# Antibody substitutions against a bacterial HTH hxlR-type domain-containing protein

Target, a bacterial HTH hxlR-type domain-containing protein (possibly one domain of it): MHTFKGKEYPCCTSLTMGVIGGKWKTVIIYHLIEGPLRYSELRKQMPSVTERTLSLQLKTLESDGIIDRKVYTTKPPLKVEYMLTDLGKSLIPLINAIADWGRKADEV

Starting antibody Fv, numbered sequentially along each chain: VH: QVQLQQPGTDLVKPGASVKLSCKASGYTFTSLYMHWVKQRPGQGLEWIGNILPLSGATNQNEKFKNKATLTVDKSSSTAYMHLSSLTSEDSAVYYCAILKIYIRYWGQGTTLTVSS VL: DIVMTQSQKFMSTSVGDRVSVTCKASQNVLGQVAWYQQKPGQSPKALIYSASNRLSGVPDRFTGSGSGTDFTLTISDVQSEDLTEYFCEQALSLPRTFGGGTKLEIK

This is the structural model for those sequences.
Amino acid sequence: MHTFKGKEYPCCTSLTMGVIGGKWKTVIIYHLIEGPLRYSELRKQMPSVTERTLSLQLKTLESDGIIDRKVYTTKPPLKVEYMLTDLGKSLIPLINAIADWGRKADEV
Amino acid sequence: QVQLQQPGTDLVKPGASVKLSCKASGYTFTSLYMHWVKQRPGQGLEWIGNILPLSGATNQNEKFKNKATLTVDKSSSTAYMHLSSLTSEDSAVYYCAILKIYIRYWGQGTTLTVSS
Amino acid sequence: DIVMTQSQKFMSTSVGDRVSVTCKASQNVLGQVAWYQQKPGQSPKALIYSASNRLSGVPDRFTGSGSGTDFTLTISDVQSEDLTEYFCEQALSLPRTFGGGTKLEIK
């Protein structure tokens, strides 16, 4: 058994899929590679995702320590950005491999 | 297919300002960051900053914070870099570029000469 | 800022040789290194992304390798058109930073 953030997984691959699996988490990470983004900027990059779904995906990624949420002001309206943590950046090679496979598959 | 068109040269006097352009084609302009890079002979390549045309969001190298301002015109698929208070240190080739994983394309560069 | 160092500014080689250009990062860049070729008067041309993946249309004689802080571009069977300048780039962190370049010259 493998443990990450209080959850148990039968193998390392299942642990990884528990963290980044699903339709949206890898796409969110992909969009954060080049720098921080505000919620509204992520929404514009991912127009087919609902606000509720995006919010939940961001909260999960934050809870797993993959992204940080940075507040630049202490008073409303708040300027809030999302960015990859050091742990989140360690996923960049994997995200790039996923994107590269998709590019090659589109070319077939 | 992806093309980034830049004017070849520009000659300006010290103290003036210049607005360099980069016209993009062959991809969805709004979806990718446009990067700007400075190259001086013997000084190598320096990253100036980038802009996401979708929102106008920028990230800038602190070294160029007070020198360069990045904008876009979405309707013409054109990115701009405004350089102010020009000195001889600003004489260089300036590139626009797409720099995302395997999507890596450079404009031909604009040679900026600042001379009195 | 992550410093990218290419310690050899010039390297001499001959057509048909095997040559390796090195690049050292000041900290781990998680393999997020690109290599560029730049001919005089031209813009950089990307050869390699993510340390070891060739861009489309790049000849097989160009090979990228390395991890952590140490990266290498190897050119097997050097051609006359390869006798030009090569730069590395780290693409992990902003600001993006580039090596100082290595010029390949005829021996």
């Amino acid at each position: 058994m493998h443990t990450f953030k209080g959850k148990e997984y039968p193998c390392c691959t299942s642990l990884t899929m528990g963290v980044i699996g699903g339709k949206w988490k890898t796409v969110i990470i992909y969009h954060l590679i080049e720098g921080p983004l505000r919620y509204s900027e992520l929404r514009k990059q991912m127009p087919s995702v609902t606000e509720r779904t995006l919010s939940l995906q961001l909260k999960t990624l934050e809870s797993d320590g993959i992204i940080d949420r940075k507040v630049y002001t202490t008073k409303p309206p708040l300027k809030v950005e999302y960015m990859l943590t050091d742990l989140g950046k360690s996923l960049i090679p994997l995200i790039n491999a996923i994107a590269d496979w998709g590019r090659k598959a589109d070319e077939v | 297919q992806v093309q980034l068109q830049q004017p070849g040269t520009d000659l300006v006097k010290p103290g003036a300002s210049v607005k360099l352009s980069c016209k993009a084609s062959g991809y969805t302009f709004t979806s990718l960051y446009m990067h700007w890079v400075k190259q001086r002979p013997g000084q190598g390549l320096e990253w100036i900053g980038n802009i996401l045309p979708l929102s106008g969001a920028t990230n800038q190298n602190e070294k160029f914070k007070n020198k360069a301002t990045l904008t876009v015109d979405k309707s013409s698929s054109t990115a701009y870099m405004h350089l102010s208070s020009l000195t001889s240190e600003d004489s260089a080739v300036y590139y626009c570029a797409i720099l995302k994983i395997y999507i890596r394309y450079w404009g031909q560069g604009t040679t900026l000469t600042v001379s009195s | 800022d992550i410093v990218m160092t290419q310690s050899q500014k010039f390297m001499s080689t001959s057509v048909g040789d095997r040559v390796s250009v090195t690049c050292k990062a000041s900290q781990n860049v998680l393999g997020q290194v690109a290599w560029y070729q730049q001919k005089p008067g031209q813009s950089p041309k990307a050869l390699i992304y993510s340390a070891s993946n060739r861009l489309s249309g790049v000849p097989d004689r160009f090979t990228g390798s390395g991890s952590g802080t140490d990266f290498t571009l190897t050119i097997s069977d050097v051609q006359s058109e390869d006798l030009t300048e090569y730069f590395c780039e780290q693409a992990l962190s902003l600001p993006r930073t580039f090596g100082g370049g290595t010029k390949l010259e005829i021996k």

All structures and binding outcomes here were computed by a model, and none was measured.

## Mutant 1

Four substitutions came together: heavy-chain leucine 54 to isoleucine, lysine 100 to tyrosine and isoleucine 101 to glycine, and light-chain glutamine 32 to glutamate. On the target, Leu54 had touched Lys44 and Gln45; Lys100, Tyr30 and Glu34; Ile101, Tyr30 and Asn96; and Gln32, Ile92 and Asn96.

Predicted affinity stayed about the same, and the starting design remained the incumbent. Ile54 and Glu32 preserved their contacts, Tyr100 kept only target Tyr30, and Gly101 held nothing steadily. New contacts from heavy-chain Asn50, Leu52 and Ala57 may have offset the losses.

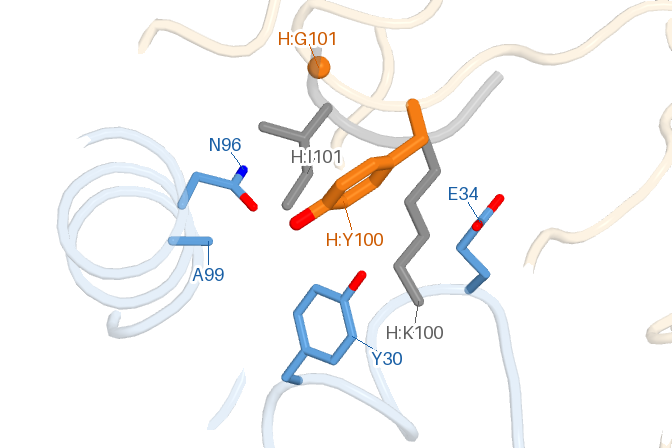
Heavy-chain lysine 100 to tyrosine and isoleucine 101 to glycine near target Tyr30, Glu34 and Asn96, with old side chains gray, new ones orange and target residues blue. Here and below, any dashes link polar atoms that lie close in one sampled model; some don't hold up in repeat predictions, and the text doesn't count them.

## Mutant 2

The substitution was heavy-chain tyrosine 33 to phenylalanine, in CDR-H1. The tyrosine had rested against target Glu34.

Modelled binding went up, and this mutant became the incumbent. Phe33 kept that contact and added target Leu37. Without its hydroxyl, the ring probably sat more comfortably beside this nonpolar side chain.

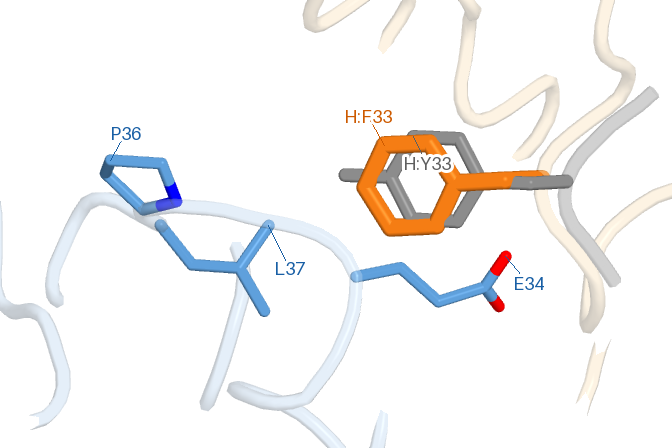
Heavy-chain tyrosine 33 to phenylalanine, with target Glu34 and Leu37.

## Mutant 3

The substitution was heavy-chain alanine 57 to threonine, in CDR-H2, where the alanine had only grazed target Glu41.

This left the predicted hold on the target about as it was, and the incumbent stayed. Thr57 hydrogen-bonded to Glu41, but that may have done little more than replace bonds to water.

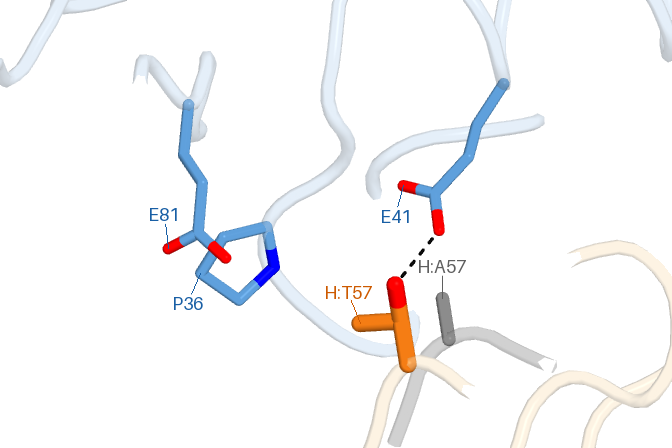
Heavy-chain alanine 57 to threonine, with target Glu41.

## Mutant 4

Four heavy-chain substitutions were combined: phenylalanine 33 to leucine, leucine 54 to tyrosine, leucine 99 to tyrosine and isoleucine 101 to tyrosine. On the target, Phe33 had contacted Glu34 and Leu37; Leu54, Lys44 and Gln45; Leu99, faintly, Glu34; and Ile101, Tyr30 and Asn96.

Binding was predicted to deteriorate sharply, and the mutant was dropped. It could not be placed reliably on the target. Three new rings may have crowded the interface, but no single substitution could be blamed.

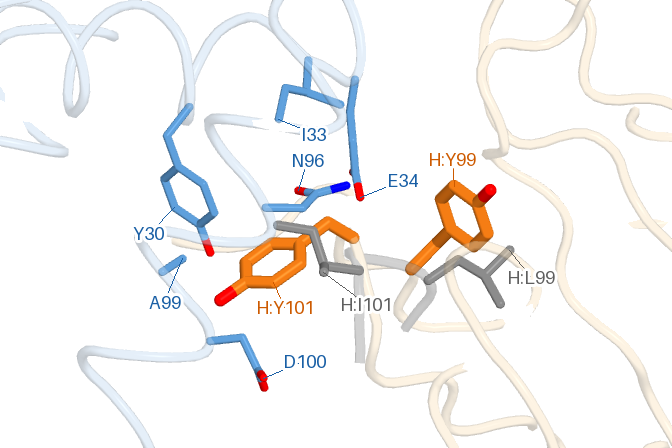
Heavy-chain leucine 99 to tyrosine and isoleucine 101 to tyrosine, with target Tyr30, Glu34 and Asn96.

## Mutant 5

Heavy-chain tyrosine 102 to lysine was paired with light-chain serine 93 to glutamate. The tyrosine had lain against target Ala99 and Arg103, and the serine had brushed target Lys89.

Predicted affinity hardly moved, so the incumbent stood. Glu93 formed a salt bridge with target Lys89 but approached target Asp86, while Lys102 sat near target Arg103. These like-charge pairings may have cancelled the gain.

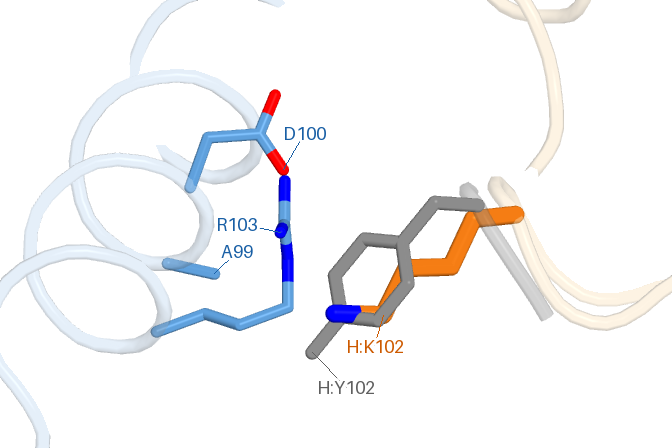
Heavy-chain tyrosine 102 to lysine, with target Ala99 and Arg103.

## Mutant 6

The substitution was heavy-chain leucine 54 to valine. This CDR-H2 leucine had leaned on target Lys44 and Gln45, both in a helix.

Computed binding stayed roughly level, and the incumbent was retained. The shorter valine reached only Lys44, suggesting that packing against Gln45 contributed little.

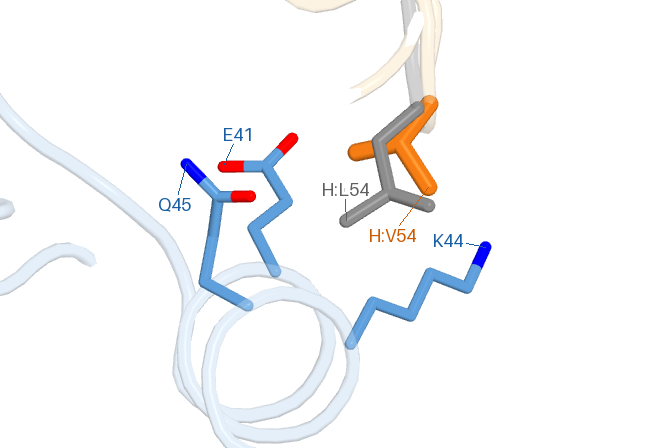
Heavy-chain leucine 54 to valine, with target Lys44 and Gln45.

## Mutant 7

The substitution was heavy-chain asparagine 50 to arginine, at a CDR-H2 position in marginal contact with target Glu34.

This left the predicted hold far looser, and the mutant was discarded. No dependable binding pose emerged. Although arginine complements glutamate in charge, it probably lacked room here.

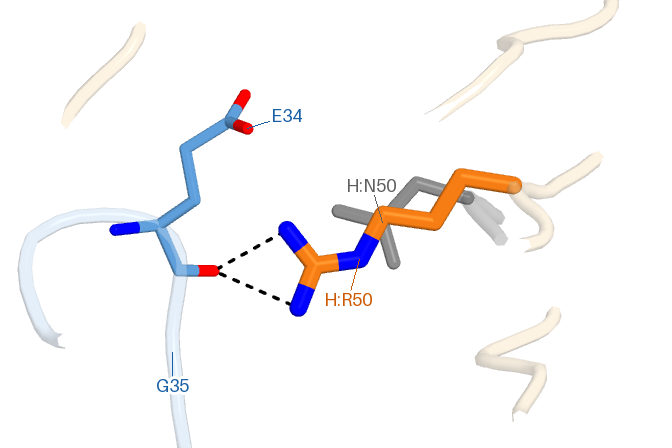
Heavy-chain asparagine 50 to arginine, with target Glu34 and Gly35.

## Mutant 8

The substitution was heavy-chain serine 31 to aspartate, in CDR-H1. The serine had just reached target Gln45.

Binding was expected to persist essentially unchanged, so the incumbent stayed. Asp31 made the same slight contact, and its charge apparently found no partner.

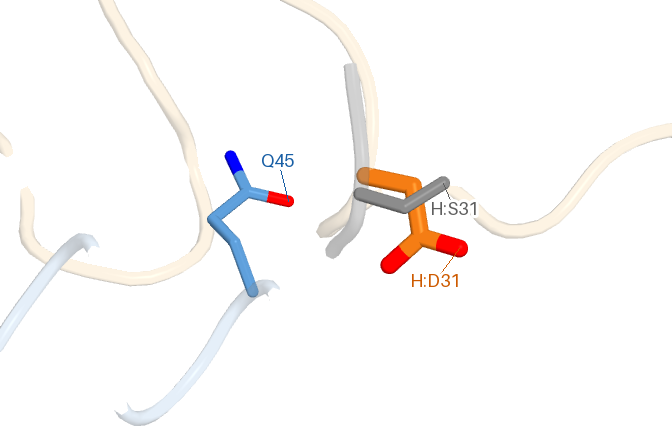
Heavy-chain serine 31 to aspartate, with target Gln45.

## Mutant 9

The substitution was heavy-chain tyrosine 102 to methionine, removing the CDR-H3 ring that had met target Ala99 and Arg103.

Predicted affinity was about the same, and the incumbent held. Met102 only skimmed Ala99, and light-chain Tyr49 lost its hydrogen bond to Arg103. As in mutant 5, the ring seemed dispensable.

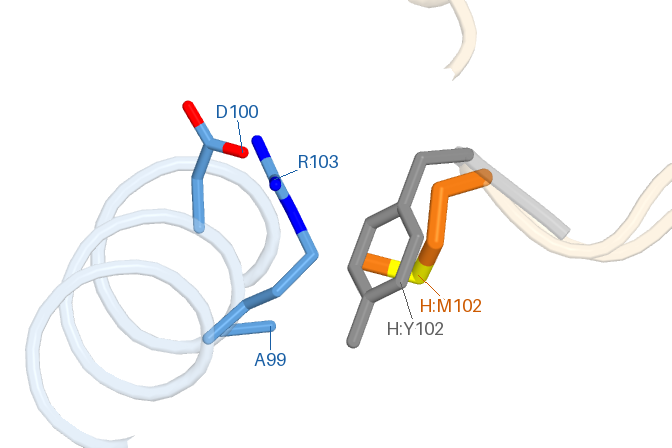
Heavy-chain tyrosine 102 to methionine, with target Ala99 and Arg103.

## Mutant 10

The substitution was heavy-chain serine 55 to glycine. This CDR-H2 serine had pressed against target Glu41 and hydrogen-bonded to it.

Modelled binding rose, making this mutant the incumbent. Gly55 itself scarcely touched Glu41, but the backbone of heavy-chain Ala57 gained a hydrogen bond to it. Glycine's small size and conformational freedom probably let the loop settle around the carboxylate.

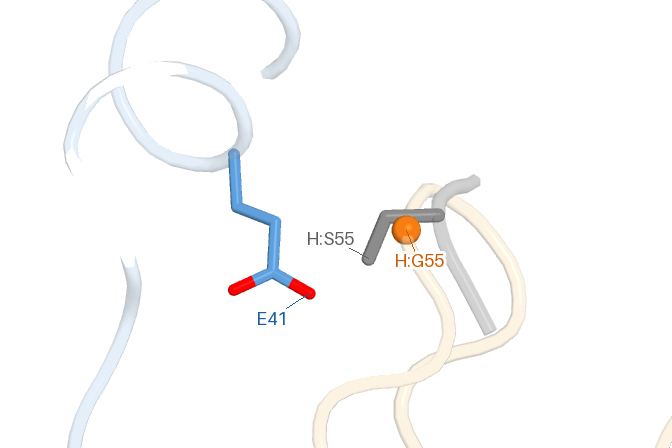
Heavy-chain serine 55 to glycine, with target Glu41.

## Mutant 11

Heavy-chain leucine 52 to phenylalanine accompanied heavy-chain glycine 55 to isoleucine. Leu52 had lightly touched target Leu37 and Gln45, and Gly55 had grazed target Glu41.

The pair left the computed hold much looser and was rejected. The modelled complex was too uncertain to assign contacts. Added bulk at either position may have kept CDR-H2 from fitting around Glu41.

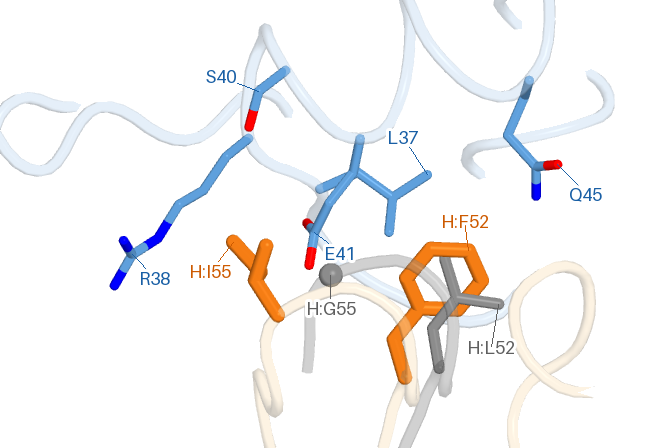
Heavy-chain leucine 52 to phenylalanine and glycine 55 to isoleucine, with target Leu37, Glu41 and Gln45.

## Mutant 12

The substitution was heavy-chain leucine 54 to threonine, again replacing the side chain against target Lys44 and Gln45.

Binding was predicted to remain about level, and the incumbent stayed. Thr54 kept Lys44 and hydrogen-bonded to Gln45, whose backbone partner on the heavy chain switched from Ser31 to Thr30. The site appeared to accept compact polar and nonpolar residues alike.

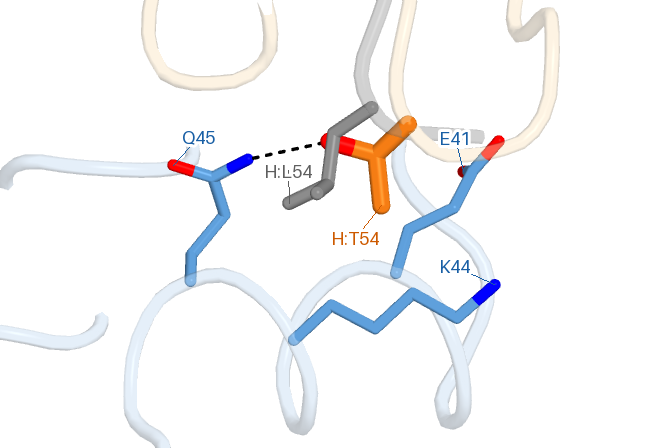
Heavy-chain leucine 54 to threonine, with target Lys44 and Gln45.

## Mutant 13

Heavy-chain alanine 57 to serine was combined with heavy-chain isoleucine 101 to histidine. The alanine's backbone had bonded to target Glu41, and the isoleucine had packed against target Tyr30 and Asn96.

Predicted affinity went up, and the mutant took over as incumbent. Ser57 bonded to Glu41 through both backbone and hydroxyl. His101 left Tyr30 and lay against target Asn96 and Asp100, hydrogen-bonding to Asp100 and to the backbone of Asn96. A polar ring plausibly suited this polar helix face, though neither substitution was tested alone.

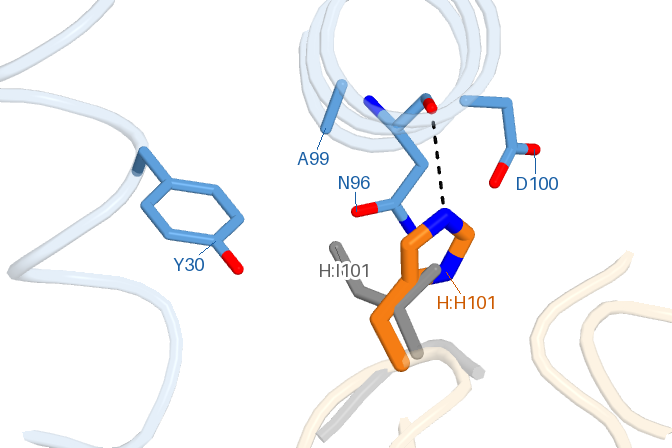
Heavy-chain isoleucine 101 to histidine, with target Tyr30, Asn96 and Asp100.

## Mutant 14

The substitutions were heavy-chain histidine 35 to glutamine and asparagine 59 to histidine, plus light-chain leucine 30 to tyrosine and leucine 94 to tyrosine. His35 had hydrogen-bonded to target Glu34, and Leu30 had met target Pro93. Asn59 and Leu94 had skirted the target loop around Gly35.

Computed binding fell steeply, and the incumbent stood. Gln35 kept the hydrogen bond, His59 stayed peripheral, and both tyrosines gained contacts. However, heavy-chain Leu54 lost target Glu41 and Gln45, and the heavy-chain Gly55 backbone lost its bond to Glu41. The larger residues may have shifted the antibody at CDR-H2's expense.

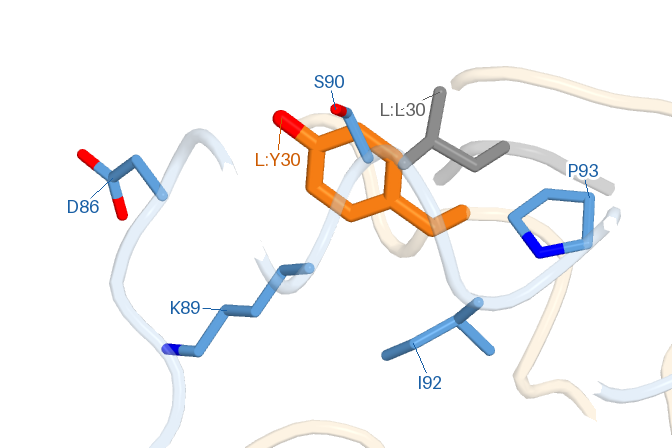
Light-chain leucine 30 to tyrosine, with target Lys89, Ser90 and Pro93.

## Mutant 15

Four heavy-chain substitutions were made: phenylalanine 33 to tyrosine, leucine 52 to arginine, glycine 55 to asparagine and serine 57 to asparagine. Phe33 had contacted target Glu34 and Leu37, while the other three had engaged target Glu41.

These left the predicted hold far looser and were not kept. Tyr33 lost Leu37, and Arg52 lay against Leu37 without pairing with Glu41. Asn55 bonded to Glu41, but Asn57 let go of it. Losing the backbone bonds to Glu41 probably contributed, as may have undoing mutant 2.

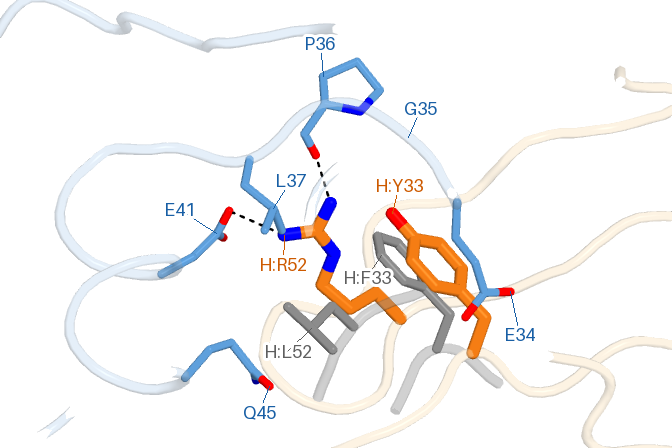
Heavy-chain phenylalanine 33 to tyrosine and leucine 52 to arginine, with target Glu34, Leu37 and Glu41.

## Mutant 16

The heavy-chain substitutions were serine 31 to tyrosine, leucine 52 to aspartate, histidine 101 to aspartate and tyrosine 102 to glutamine. On the target, Ser31 had bonded through its backbone to Gln45, Leu52 had touched Glu41, His101 had held Asn96 and Asp100, and Tyr102 had met Arg103.

Binding was expected to deteriorate greatly, so the incumbent remained. Tyr31 made no lasting contact, although Gln102 bonded to target Arg103. Asp52 sat near target Glu41, Asp101 kept only target Asn96, and light-chain Tyr49 lost its bond to target Asp100. Adding acids beside acidic target residues was a likely cause.

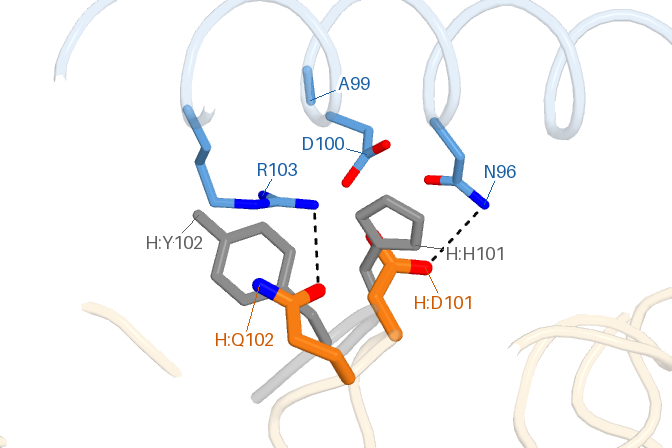
Heavy-chain histidine 101 to aspartate and tyrosine 102 to glutamine, with target Asn96, Asp100 and Arg103.

## Mutant 17

Heavy-chain phenylalanine 33 to histidine, leucine 54 to valine and asparagine 59 to leucine joined light-chain arginine 96 to leucine. On the target, Phe33 had contacted Glu34 and Leu37; Leu54, Glu41, Lys44 and Gln45; and Asn59, faintly, Glu34 through Pro36. Arg96 had formed a salt bridge with target Glu34.

Predicted affinity increased, and this mutant became the incumbent. His33 kept target Glu34, Val54 kept target Glu41 and Lys44, Leu59 stayed marginal, and Leu96 had no stable contact. Heavy-chain Lys100 took over the salt bridge, and heavy-chain Leu52 picked up target Leu37, though the Gly55 backbone bond to Glu41 disappeared. The lysine may have been the better partner for Glu34, but no substitution could be credited individually.

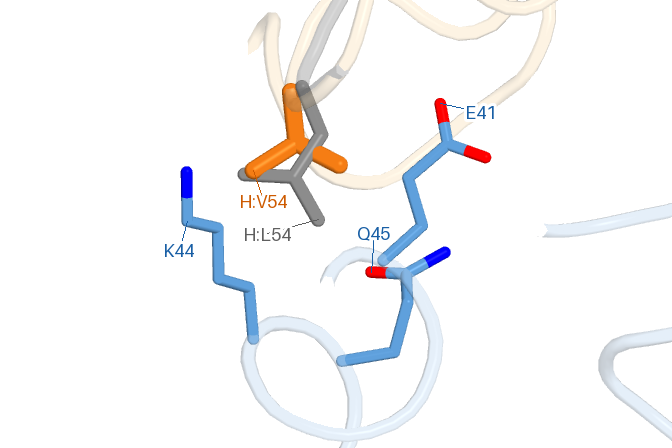
Heavy-chain leucine 54 to valine, with target Glu41, Lys44 and Gln45.

## Mutant 18

The heavy-chain substitutions were valine 54 to leucine, leucine 59 to asparagine, lysine 100 to tyrosine and tyrosine 102 to glycine. On the target, Val54 had touched Glu41 and Lys44; Leu59, faintly, Gly35 and Pro36; and Tyr102, Arg103. Lys100 had bonded to the target's Tyr30 backbone and formed the salt bridge with Glu34.

Modelled binding dropped sharply, and the incumbent stayed. Leu54 and Asn59 resumed roughly their earlier contacts, while Gly102 held nothing. Tyr100 packed against target Tyr30, Ile33 and Glu34 but made neither bond. Mutant 1 had tolerated this tyrosine with light-chain Arg96 present, so leaving Glu34 without any positive partner was a plausible cause.

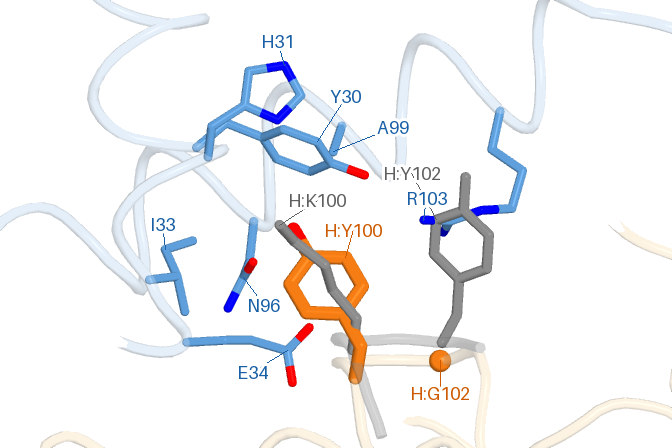
Heavy-chain lysine 100 to tyrosine and tyrosine 102 to glycine, with target Tyr30, Glu34 and Arg103.

## The resulting design

Mutant 17 was the best overall, with a confidently modelled interface and far better predicted binding than the start. It carried heavy-chain His33, Val54, Gly55, Ser57, Leu59 and His101, and light-chain Leu96.

Final sequence: VH: QVQLQQPGTDLVKPGASVKLSCKASGYTFTSLHMHWVKQRPGQGLEWIGNILPVGGSTLQNEKFKNKATLTVDKSSSTAYMHLSSLTSEDSAVYYCAILKHYIRYWGQGTTLTVSS VL: DIVMTQSQKFMSTSVGDRVSVTCKASQNVLGQVAWYQQKPGQSPKALIYSASNRLSGVPDRFTGSGSGTDFTLTISDVQSEDLTEYFCEQALSLPLTFGGGTKLEIK

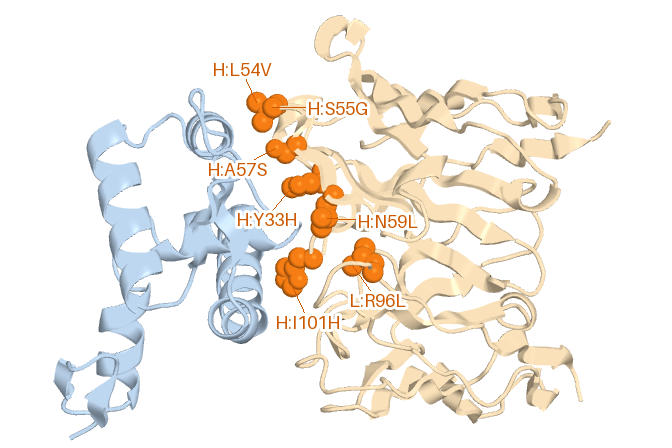
The final complex, with the target pale blue, the binder pale orange and side chains that differ from the start as orange spheres.

## What the predictions favored

At target Glu34, the predictions favored one positive partner, heavy-chain Lys100, supported by a ring at heavy-chain 33 and hydrogen bonds from heavy-chain His35 and Asn50. Phenylalanine outperformed tyrosine at position 33, and histidine served in combination.

At target Glu41, they favored small heavy-chain residues, Gly55 and Ser57, which let the CDR-H2 backbone supply hydrogen bonds. Heavy-chain Leu52 covered target Leu37, and a compact side chain at heavy-chain 54 sufficed against target Lys44.

Along the helix from target Ile92 to Arg103, they favored hydrogen-bonding residues at Asn96 and Asp100: heavy-chain His101 and light-chain Gln32 and Tyr49. Light-chain Leu30 and Leu92 covered the nonpolar target Pro93 and Ile92.

They disfavored arginine at heavy-chain 50. Less certainly, since these came in combinations, they disfavored bulk at heavy-chain 52 and 55, acids near target Glu41 or Asp100, several new large rings at once, and leaving target Glu34 without a salt bridge.